# Mutations at the interface of a minibinder and a cytochrome c biogenesis protein

The binder covered a largely hydrophobic surface on a cytochrome c biogenesis protein from Pseudomonadota. This surface comprised several β-strands, including an exposed strand edge, and flanking helices and loops bearing polar and basic side chains. All structures and changes in binding described here were computed, and none was measured.

Target sequence: MVLIDFWTWDCINCQHTLPHVRDWANKYQSQGLVVIGVHTPEYPWEKPLSSVKNAVNKWQLPYRVVADNNYKIWTAFGNQYWPAHYYFDAKGQLRYTAFGEGDYEKQEQVIQQLLKEARS

Starting binder, 81 residues: QVFSSKSLLEIFFNIFKNAPDLKWISYGDDDDDDDDSNASVLIEFLQPFARELFRSGGLSEEEYEKYEAKLRELEEEIRRQ

A model of the two together, with the target as the first chain:
């Protein structure tokens, strides 16, 4: 199953959320969770690739991050928020969304359920 | 709707079609140019996912072949560099 995480490094709500996403990636990666970070900048100083690399290293994100400086991925998802999470099952169906910070217990339950479904 | 049973593949397929030069970053990358590595990772991630959708009946043979052809083209482009 796949979690798509829209974020930008200088957003305080994203910064509050990153430890939770990092912990889920570390905890569930061996069970089939794939996390893709989509870094879509809010401000011009968030665009340089080096600043995105610094943030990925600072937060020790154990998953791949794509630099979406031209908003191609953001627009393709129709996203409107930082942070935003899109949860896809093993068949590629969108099963849950979370916009903004919080709701972490529910999101972890979604991960557990979708991983269980993938094993059945 | 936008989020059909193959939405994730269609979203990323269209993204690669329209923005083939995306830059990917992994933890531990210092200063390397990752075009080859990141493109190989996209193929390694999305190709198995598309194959599983095809095996499970989520993609037609025609759809799967179109996706595989696009990924092969991208992989060849990387190797020429």
């Amino acid at each position: 199953m796949v979690l798509i995480d829209f974020w930008t490094w200088d957003c305080i709500n994203c910064q509050h959320t990153l430890p939770h996403v990092r912990d889920w990636a570390n905890k569930y990666q061996s069970q089939g969770l794939v996390v893709i970070g989509v870094h879509t900048p809010e401000y011009p100083w968030e665009k340089p690739l080096s600043s995105v690399k610094n943030a990925v290293n600072k937060w020790q994100l154990p998953y791949r991050v794509v630099a979406d400086n031209n908003y191609k991925i953001w627009t393709a998802f129709g996203n409107q928020y930082w942070p935003a999470h899109y949860y896809f099952d093993a068949k590629g169906q969108l099963r849950y969304t979370a916009f903004g910070e919080g709701d972490y217990e529910k999101q972890e339950q979604v991960i557990q359920q979708l991983l269980k479904e993938a094993r059945s | 709707q936008v989020f059909s049973s193959k939405s994730l593949l269609e979203i990323f397929f269209n993204i690669f079609k329209n923005a083939p030069d995306l830059k990917w970053i992994s933890y531990g990358d210092d200063d390397d140019d990752d075009d080859d590595s990141n493109a190989s990772v996209l193929i390694e991630f999305l190709q198995p996912f598309a194959r599983e959708l095809f095996r499970s009946g989520g993609l037609s043979e025609e759809e799967y072949e179109k996706y595989e052809a696009k990924l092969r083209e991208l992989e060849e482009e990387i190797r020429r560099q």

Each step introduced mutations into the best binder so far, the incumbent, and was compared with it. Residues belong to the binder unless identified as the target's.

## Step 1: L8→F/F12→Y/S26→F

In the first helix, L8 packed against target V2 and F88, and F12 against target I4. Loop residue S26 grazed target V56, N57 and R64. Predicted affinity was much lower, and the complex could not be modelled reliably. Extra bulk or a buried hydroxyl may have disturbed the fit, but no single mutation could be blamed.

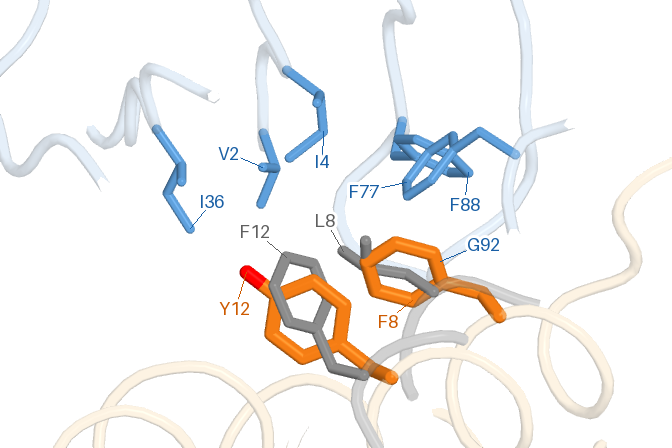
L8→F and F12→Y near target V2, I4 and F88, with old side chains in gray, new ones in orange and target residues in blue. Only one of the repeated predictions is pictured each time, with dashes for its possible hydrogen bonds; a bond that most other predictions lack is treated as absent in the text.

## Step 2: L8→N/I25→V/S26→E

Alongside L8 and S26, this step altered I25, a strand residue that lay against target V52, K53 and V56 and formed backbone hydrogen bonding with target V65. The combination was predicted to impair binding, and its placement was uncertain. Polar asparagine and shorter valine probably weakened hydrophobic packing at separate sites.

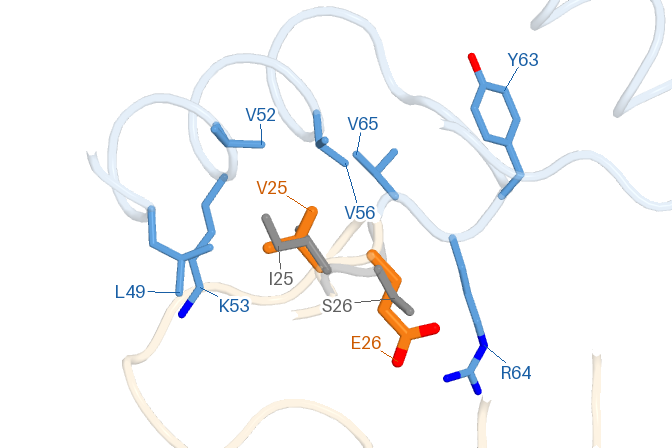
I25→V and S26→E near target V52, K53, V56 and R64.

## Step 3: F12→Y/F49→L

F12 touched target I4, while F49, in the second helix, rested on the target loop at A90 and G92. Predicted binding was weaker, with no dependable binding geometry. Either a hydroxyl in nonpolar surroundings or the loss of the F49 ring could have been responsible.

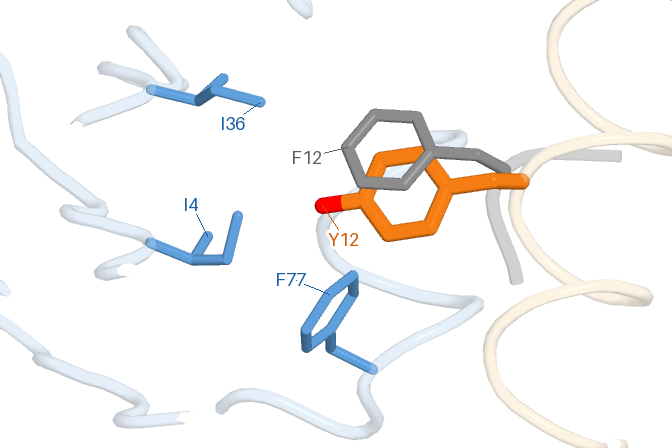
F12→Y near target I4, I36 and F77.

## Step 4: F12→Y/I25→L/F45→N

F12 and I25 were changed together with F45, which covered target V2, V34 and I36 from the second helix. This set was predicted to be highly damaging and gave no trustworthy complex. Asparagine seemed poorly suited to those aliphatic partners, and leucine generally favors strands less than isoleucine does.

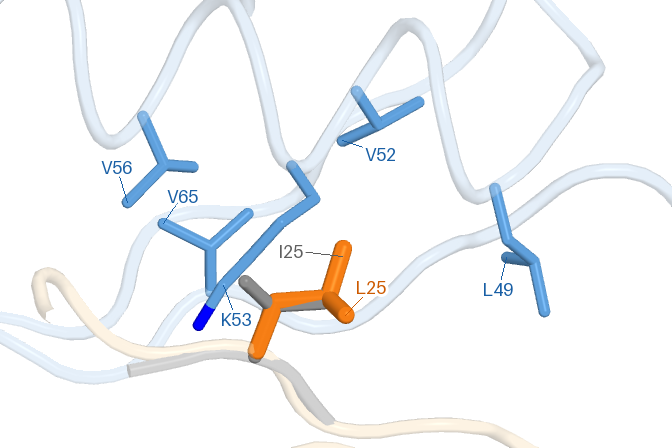
I25→L near target V52, K53, V56 and V65.

## Step 5: K23→E/W24→I/I25→Y

These mutations spanned the binder's strand. K23 touched target L49 and paired through its backbone with target A67, W24 packed against target I36, R64 and V66, and I25 faced the target helix. Predicted affinity was lower, and the binder's position was unresolved. Reshaping the side chains on both faces may have destabilized the strand pairing.

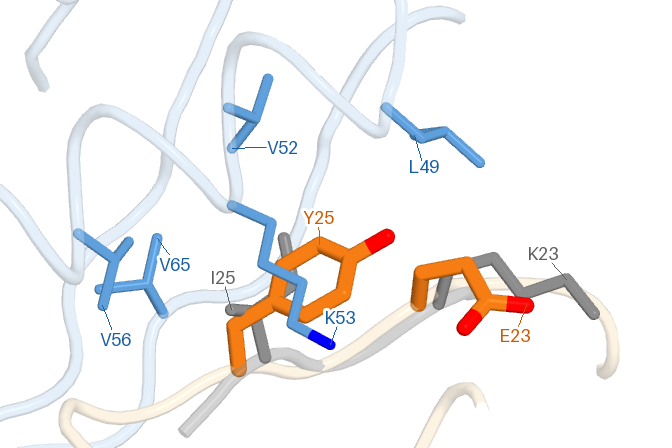
I25→Y and K23→E near target L49, V52, K53 and V56.

## Step 6: A19→D/W24→M/Y27→S

On either side of W24, loop residue A19 touched target K72, and Y27 lay against target N57 and Q60. The mutations were predicted to be harmful, leaving no reliable model. Any attraction between aspartate and target K72 apparently failed to offset the removal of two aromatic rings.

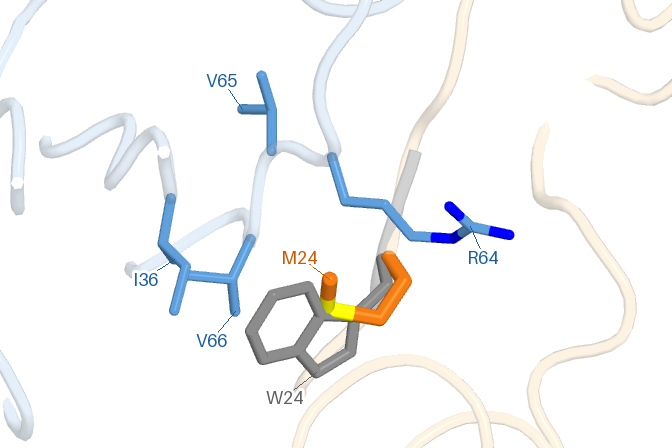
W24→M near target I36, R64 and V66.

## Step 7: F12→W/S26→R

F12 packed only on target I4, and S26 made glancing contacts around target R64. The pair was predicted to improve binding and became the incumbent. W12 reached target I4, I36, I73 and F77, suggesting that the larger ring filled a hydrophobic space without presenting tyrosine's hydroxyl. R26 packed against target R64 despite their like charges, and D36 gained a salt bridge to that same arginine. The mutations' separate contributions remained unknown.

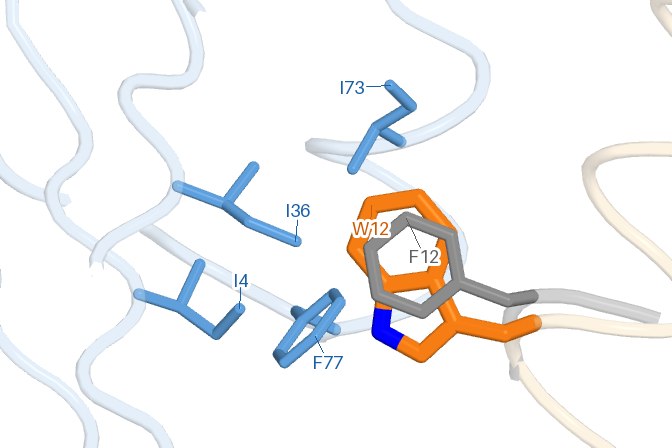
F12→W among target I4, I36, I73 and F77.

## Step 8: I15→M/R26→K/E52→D

I15 contacted target I73 and A76 from the first helix, R26 lay against target R64, and E52 brushed target A90. Predicted binding was weaker. M15 retained only target I73, D52 had no stable partner, and I11 lost target F77. K26 remained near target R64 without packing on it, so it may have kept the repulsion while losing the compensating contact.

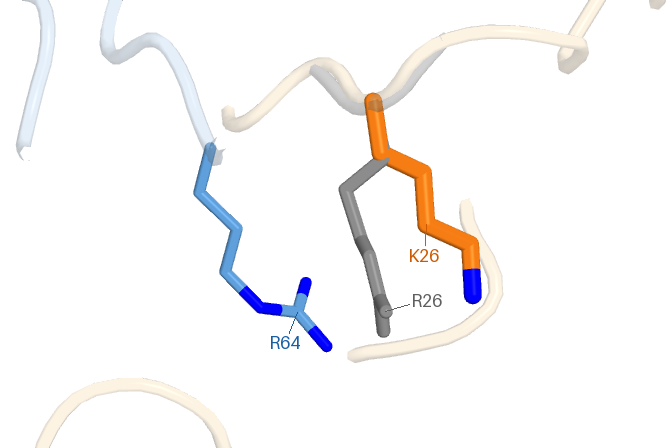
R26→K beside target R64.

## Step 9: W24→I/D36→R/S56→D

W24 spanned target I36, R64 and V66, D36 formed a salt bridge with target R64, and S56 grazed target K91. The set was predicted to impair binding. I24 kept only target R64, and R36 made no lasting contact. D56 packed on target A90 and S5 gained a hydrogen bond to the backbone of target K91, but L8, I11 and F49 all lost contacts. Reduced packing and the broken ion pair probably outweighed the gains.

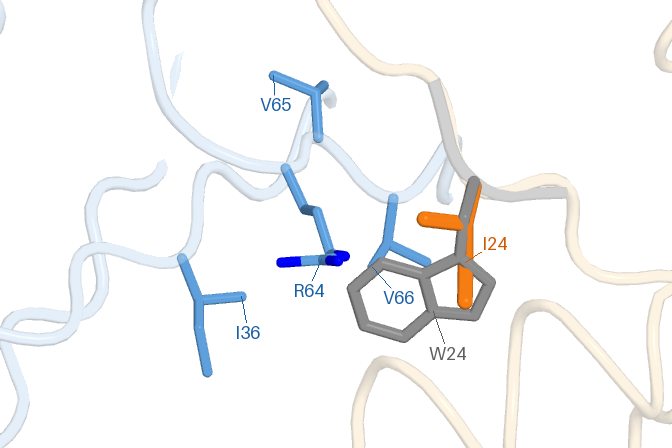
W24→I near target I36, R64 and V66.

## Step 10: Y27→D/G28→P/D36→R

Y27 rested on target N57 and Q60, the G28 backbone hydrogen-bonded to target N57, and D36 paired with target R64. Predicted affinity was lower. D27 and R36 had no persistent partners, and R26 stopped packing on target R64. P28 touched target N57 and L61 but lacked the hydrogen bond, plausibly because proline has no amide hydrogen and restricts the backbone.

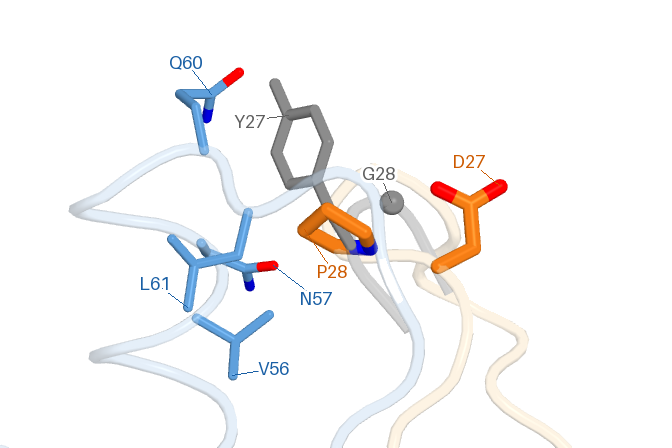
Y27→D and G28→P near target N57, Q60 and L61.

## Step 11: K23→E/W24→I/D36→R

K23 lay against target L49, W24 across target I36, R64 and V66, and D36 beside target R64. Predicted binding was much weaker, and no credible arrangement emerged. The loss exceeded that in step 9, which shared two mutations, suggesting that K23→E added harm or that S56→D had softened it.

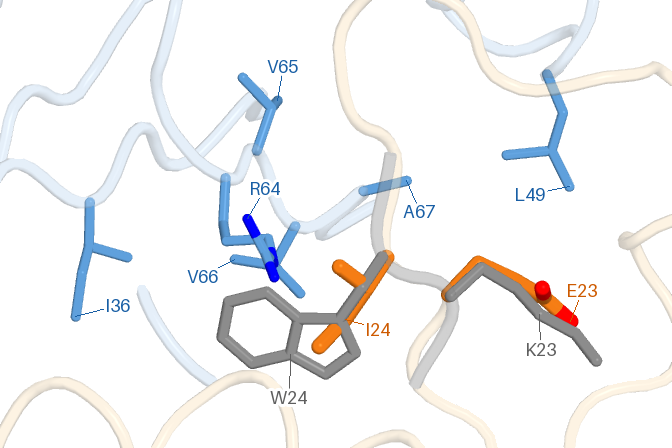
K23→E and W24→I near target I36, L49, R64 and V66.

## Step 12: L22→N/Y27→M/E44→I

L22 packed against target V66 and I73, Y27 against target N57 and Q60, and E44 formed a salt bridge with target R64. The combination was predicted to be damaging. N22 lost target I73 but gained a hydrogen bond to the backbone of target A67. M27 kept only target Q60, and I44 packed on target R64. The new interactions apparently did not repay the lost packing and charge pairing.

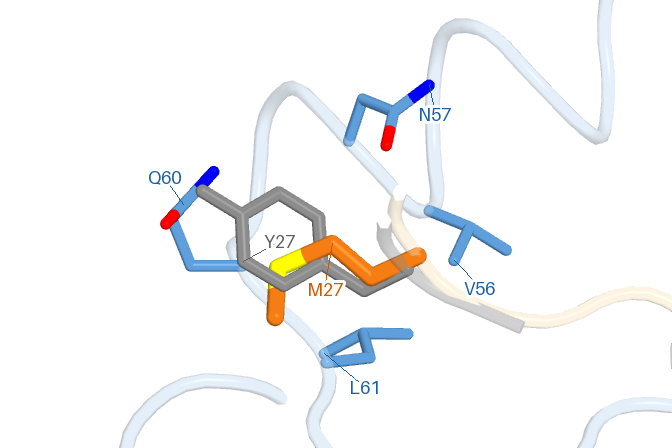
Y27→M near target N57 and Q60.

## Step 13: D30→M/V41→G/I78→L

Neither loop residue D30 nor I78, in the third helix, had a stable target contact, and V41 only skimmed target R64. The mutations were predicted to be advantageous and were carried forward. M30 packed on target N57, while G41 and L78 added no contacts. D36 switched its salt bridge from target R64 to target K53, S56 gained target A90, and I11 and F49 lost contacts. This mixed rearrangement did not clearly explain the gain.

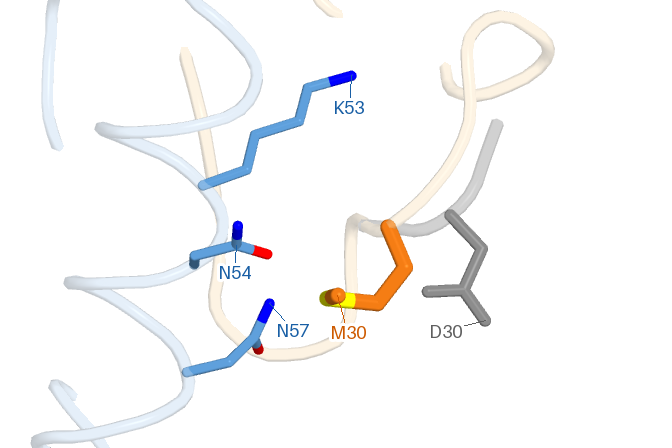
D30→M near target K53, N54 and N57, with the old binder laid onto the new pose.

## Step 14: W24→D/R26→W/S40→D

All three original residues were close to target R64: W24 packed on it, R26 carried a like charge nearby, and S40 hydrogen-bonded to it. Predicted affinity was far lower, and the complex was poorly defined. Although aspartates could complement arginine, D24 probably put a charge where target I36 and V66 needed nonpolar cover.

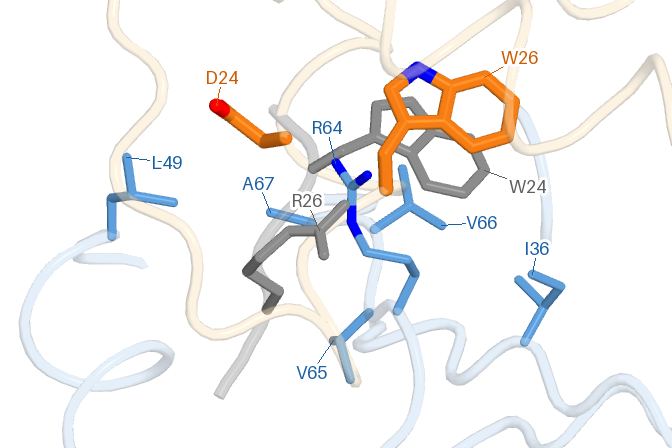
W24→D and R26→W near target I36, R64 and V66, with the variant laid onto the earlier design's pose.

## Step 15: W24→F/D36→Y/E44→W

W24 covered target I36, R64 and V66, while D36 and E44 formed salt bridges with target K53 and R64, respectively. The set was predicted to impair binding severely and yielded no reliable geometry. Removing both acids may have mattered as much as shrinking the ring, so phenylalanine's own effect was undetermined.

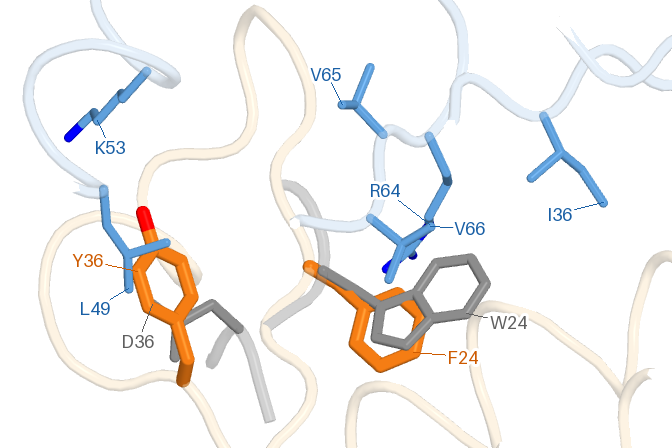
W24→F and D36→Y near target I36, K53, R64 and V66.

## Step 16: E52→L/L53→V

In the second helix, E52 brushed target A90 and L53 packed on target K91. The pair was predicted to be tolerated, with essentially unchanged binding, and the incumbent was retained. L52 packed on target A90 and V53 kept target K91, while F45 gained target V2 and M30 lost target N57. This rim of the interface seemed permissive.

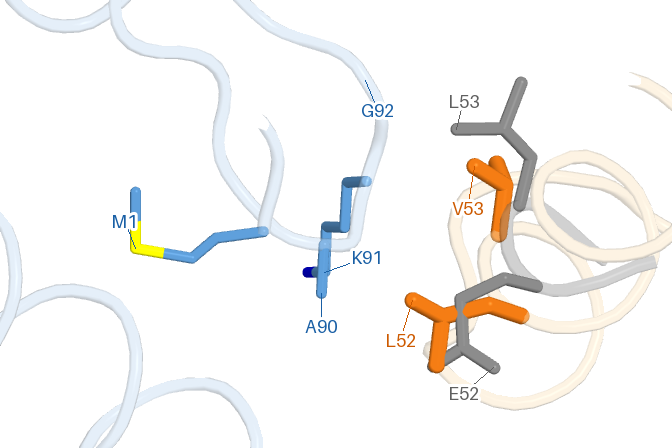
L53→V and E52→L near target A90, K91 and G92.

## Step 17: A19→V/D35→S/A39→V

A19 touched target K72, whereas D35 and A39 had no regular partners. Predicted binding was stronger, and this variant became the incumbent. V19 still packed on target K72, S35 grazed target L49 and K53, and V39 stayed clear of the target. L8 lost target G92, and M30 lost target N57. Valine may have better covered the lysine's aliphatic stem, but the contacts offered little explanation.

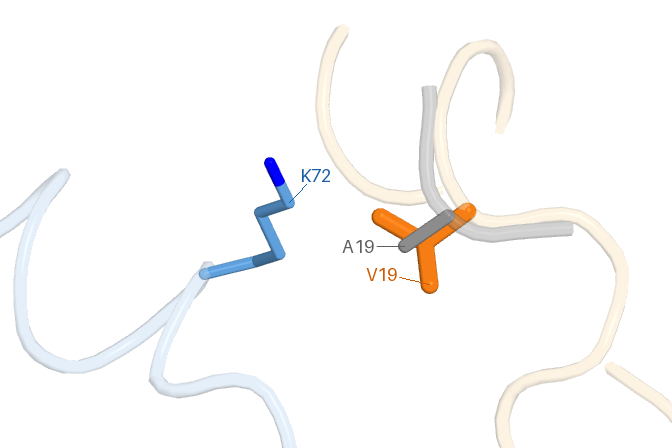
A19→V beside target K72.

## Step 18: E44→D/F45→Y/E52→R

E44 paired with target R64, F45 packed on target V2 and I36, and E52 lightly touched target A90. The mutations were predicted to be helpful and were retained. D44 preserved the salt bridge, Y45 packed on target V34 and I36, and R52 grazed target V34 and A90. W12 lost target F77, and D29 lost a backbone hydrogen bond to target N57. Keeping an acid and a ring may have allowed a better local fit, although the source of the gain was unclear.

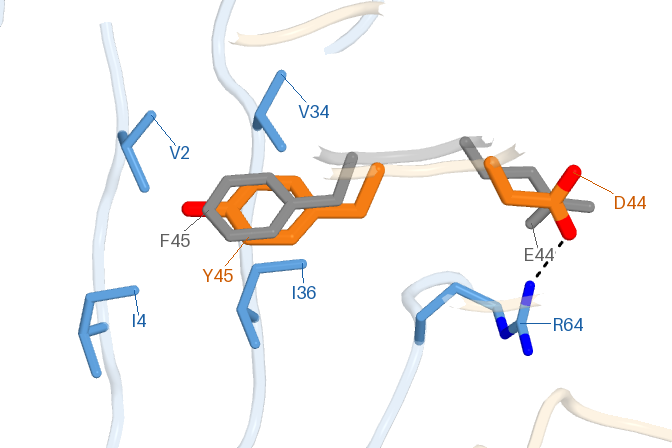
F45→Y and E44→D near target V2, V34, I36 and R64.

## Step 19: L9→I/N38→E

Neither L9, in the first helix, nor N38, in the second, had a persistent target contact. Predicted affinity was much lower, and the binder could not be placed with confidence. Direct contacts did not account for this; altered helix packing or stability was one possibility.

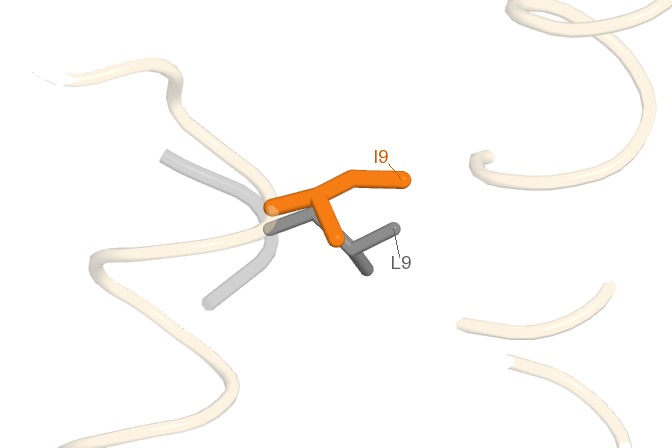
L9→I, with no target residue close enough to be drawn.

## The resulting design and the target's preferences

The best design came from step 18 and also carried the mutations from steps 7, 13 and 17. Its predicted binding was much stronger than that of the starting binder, and its interface was modelled with confidence.

Final sequence: QVFSSKSLLEIWFNIFKNVPDLKWIRYGDMDDDDSDSNVSGLIDYLQPFARRLFRSGGLSEEEYEKYEAKLRELEEELRRQ

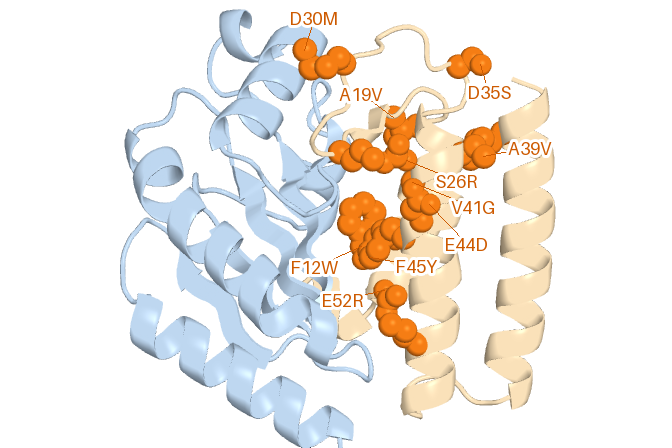
The whole final complex, with the target in pale blue, the binder in pale orange and side chains that differ from the start as orange spheres.

The predictions favored broad hydrophobic coverage by the helices. W12 lay against target I4, I36 and I73, supported by F3, L8, I11 and I15 around target I73, A76, F77 and F88. Y45 and F49 supplied aromatic cover for target V2, V34 and I36.

They also favored an intact strand, with K23 and I25 pairing through their backbones with target A67 and V65. Tryptophan was preferred at position 24, isoleucine at 25 and tyrosine at 27, followed by glycine hydrogen-bonding to target N57. Every variant replacing one of these had weaker predicted binding, though always alongside other mutations. At target R64, the preferred arrangement combined an acid at position 44, a hydrogen bond from S40 and packing by W24 and R26.

The predictions disfavored combinations that shrank the central hydrophobic side chains, made them polar, or removed the acids at positions 36 and 44. Positions 52 and 53 offered more latitude, but lying outside the interface did not make a position safe to change.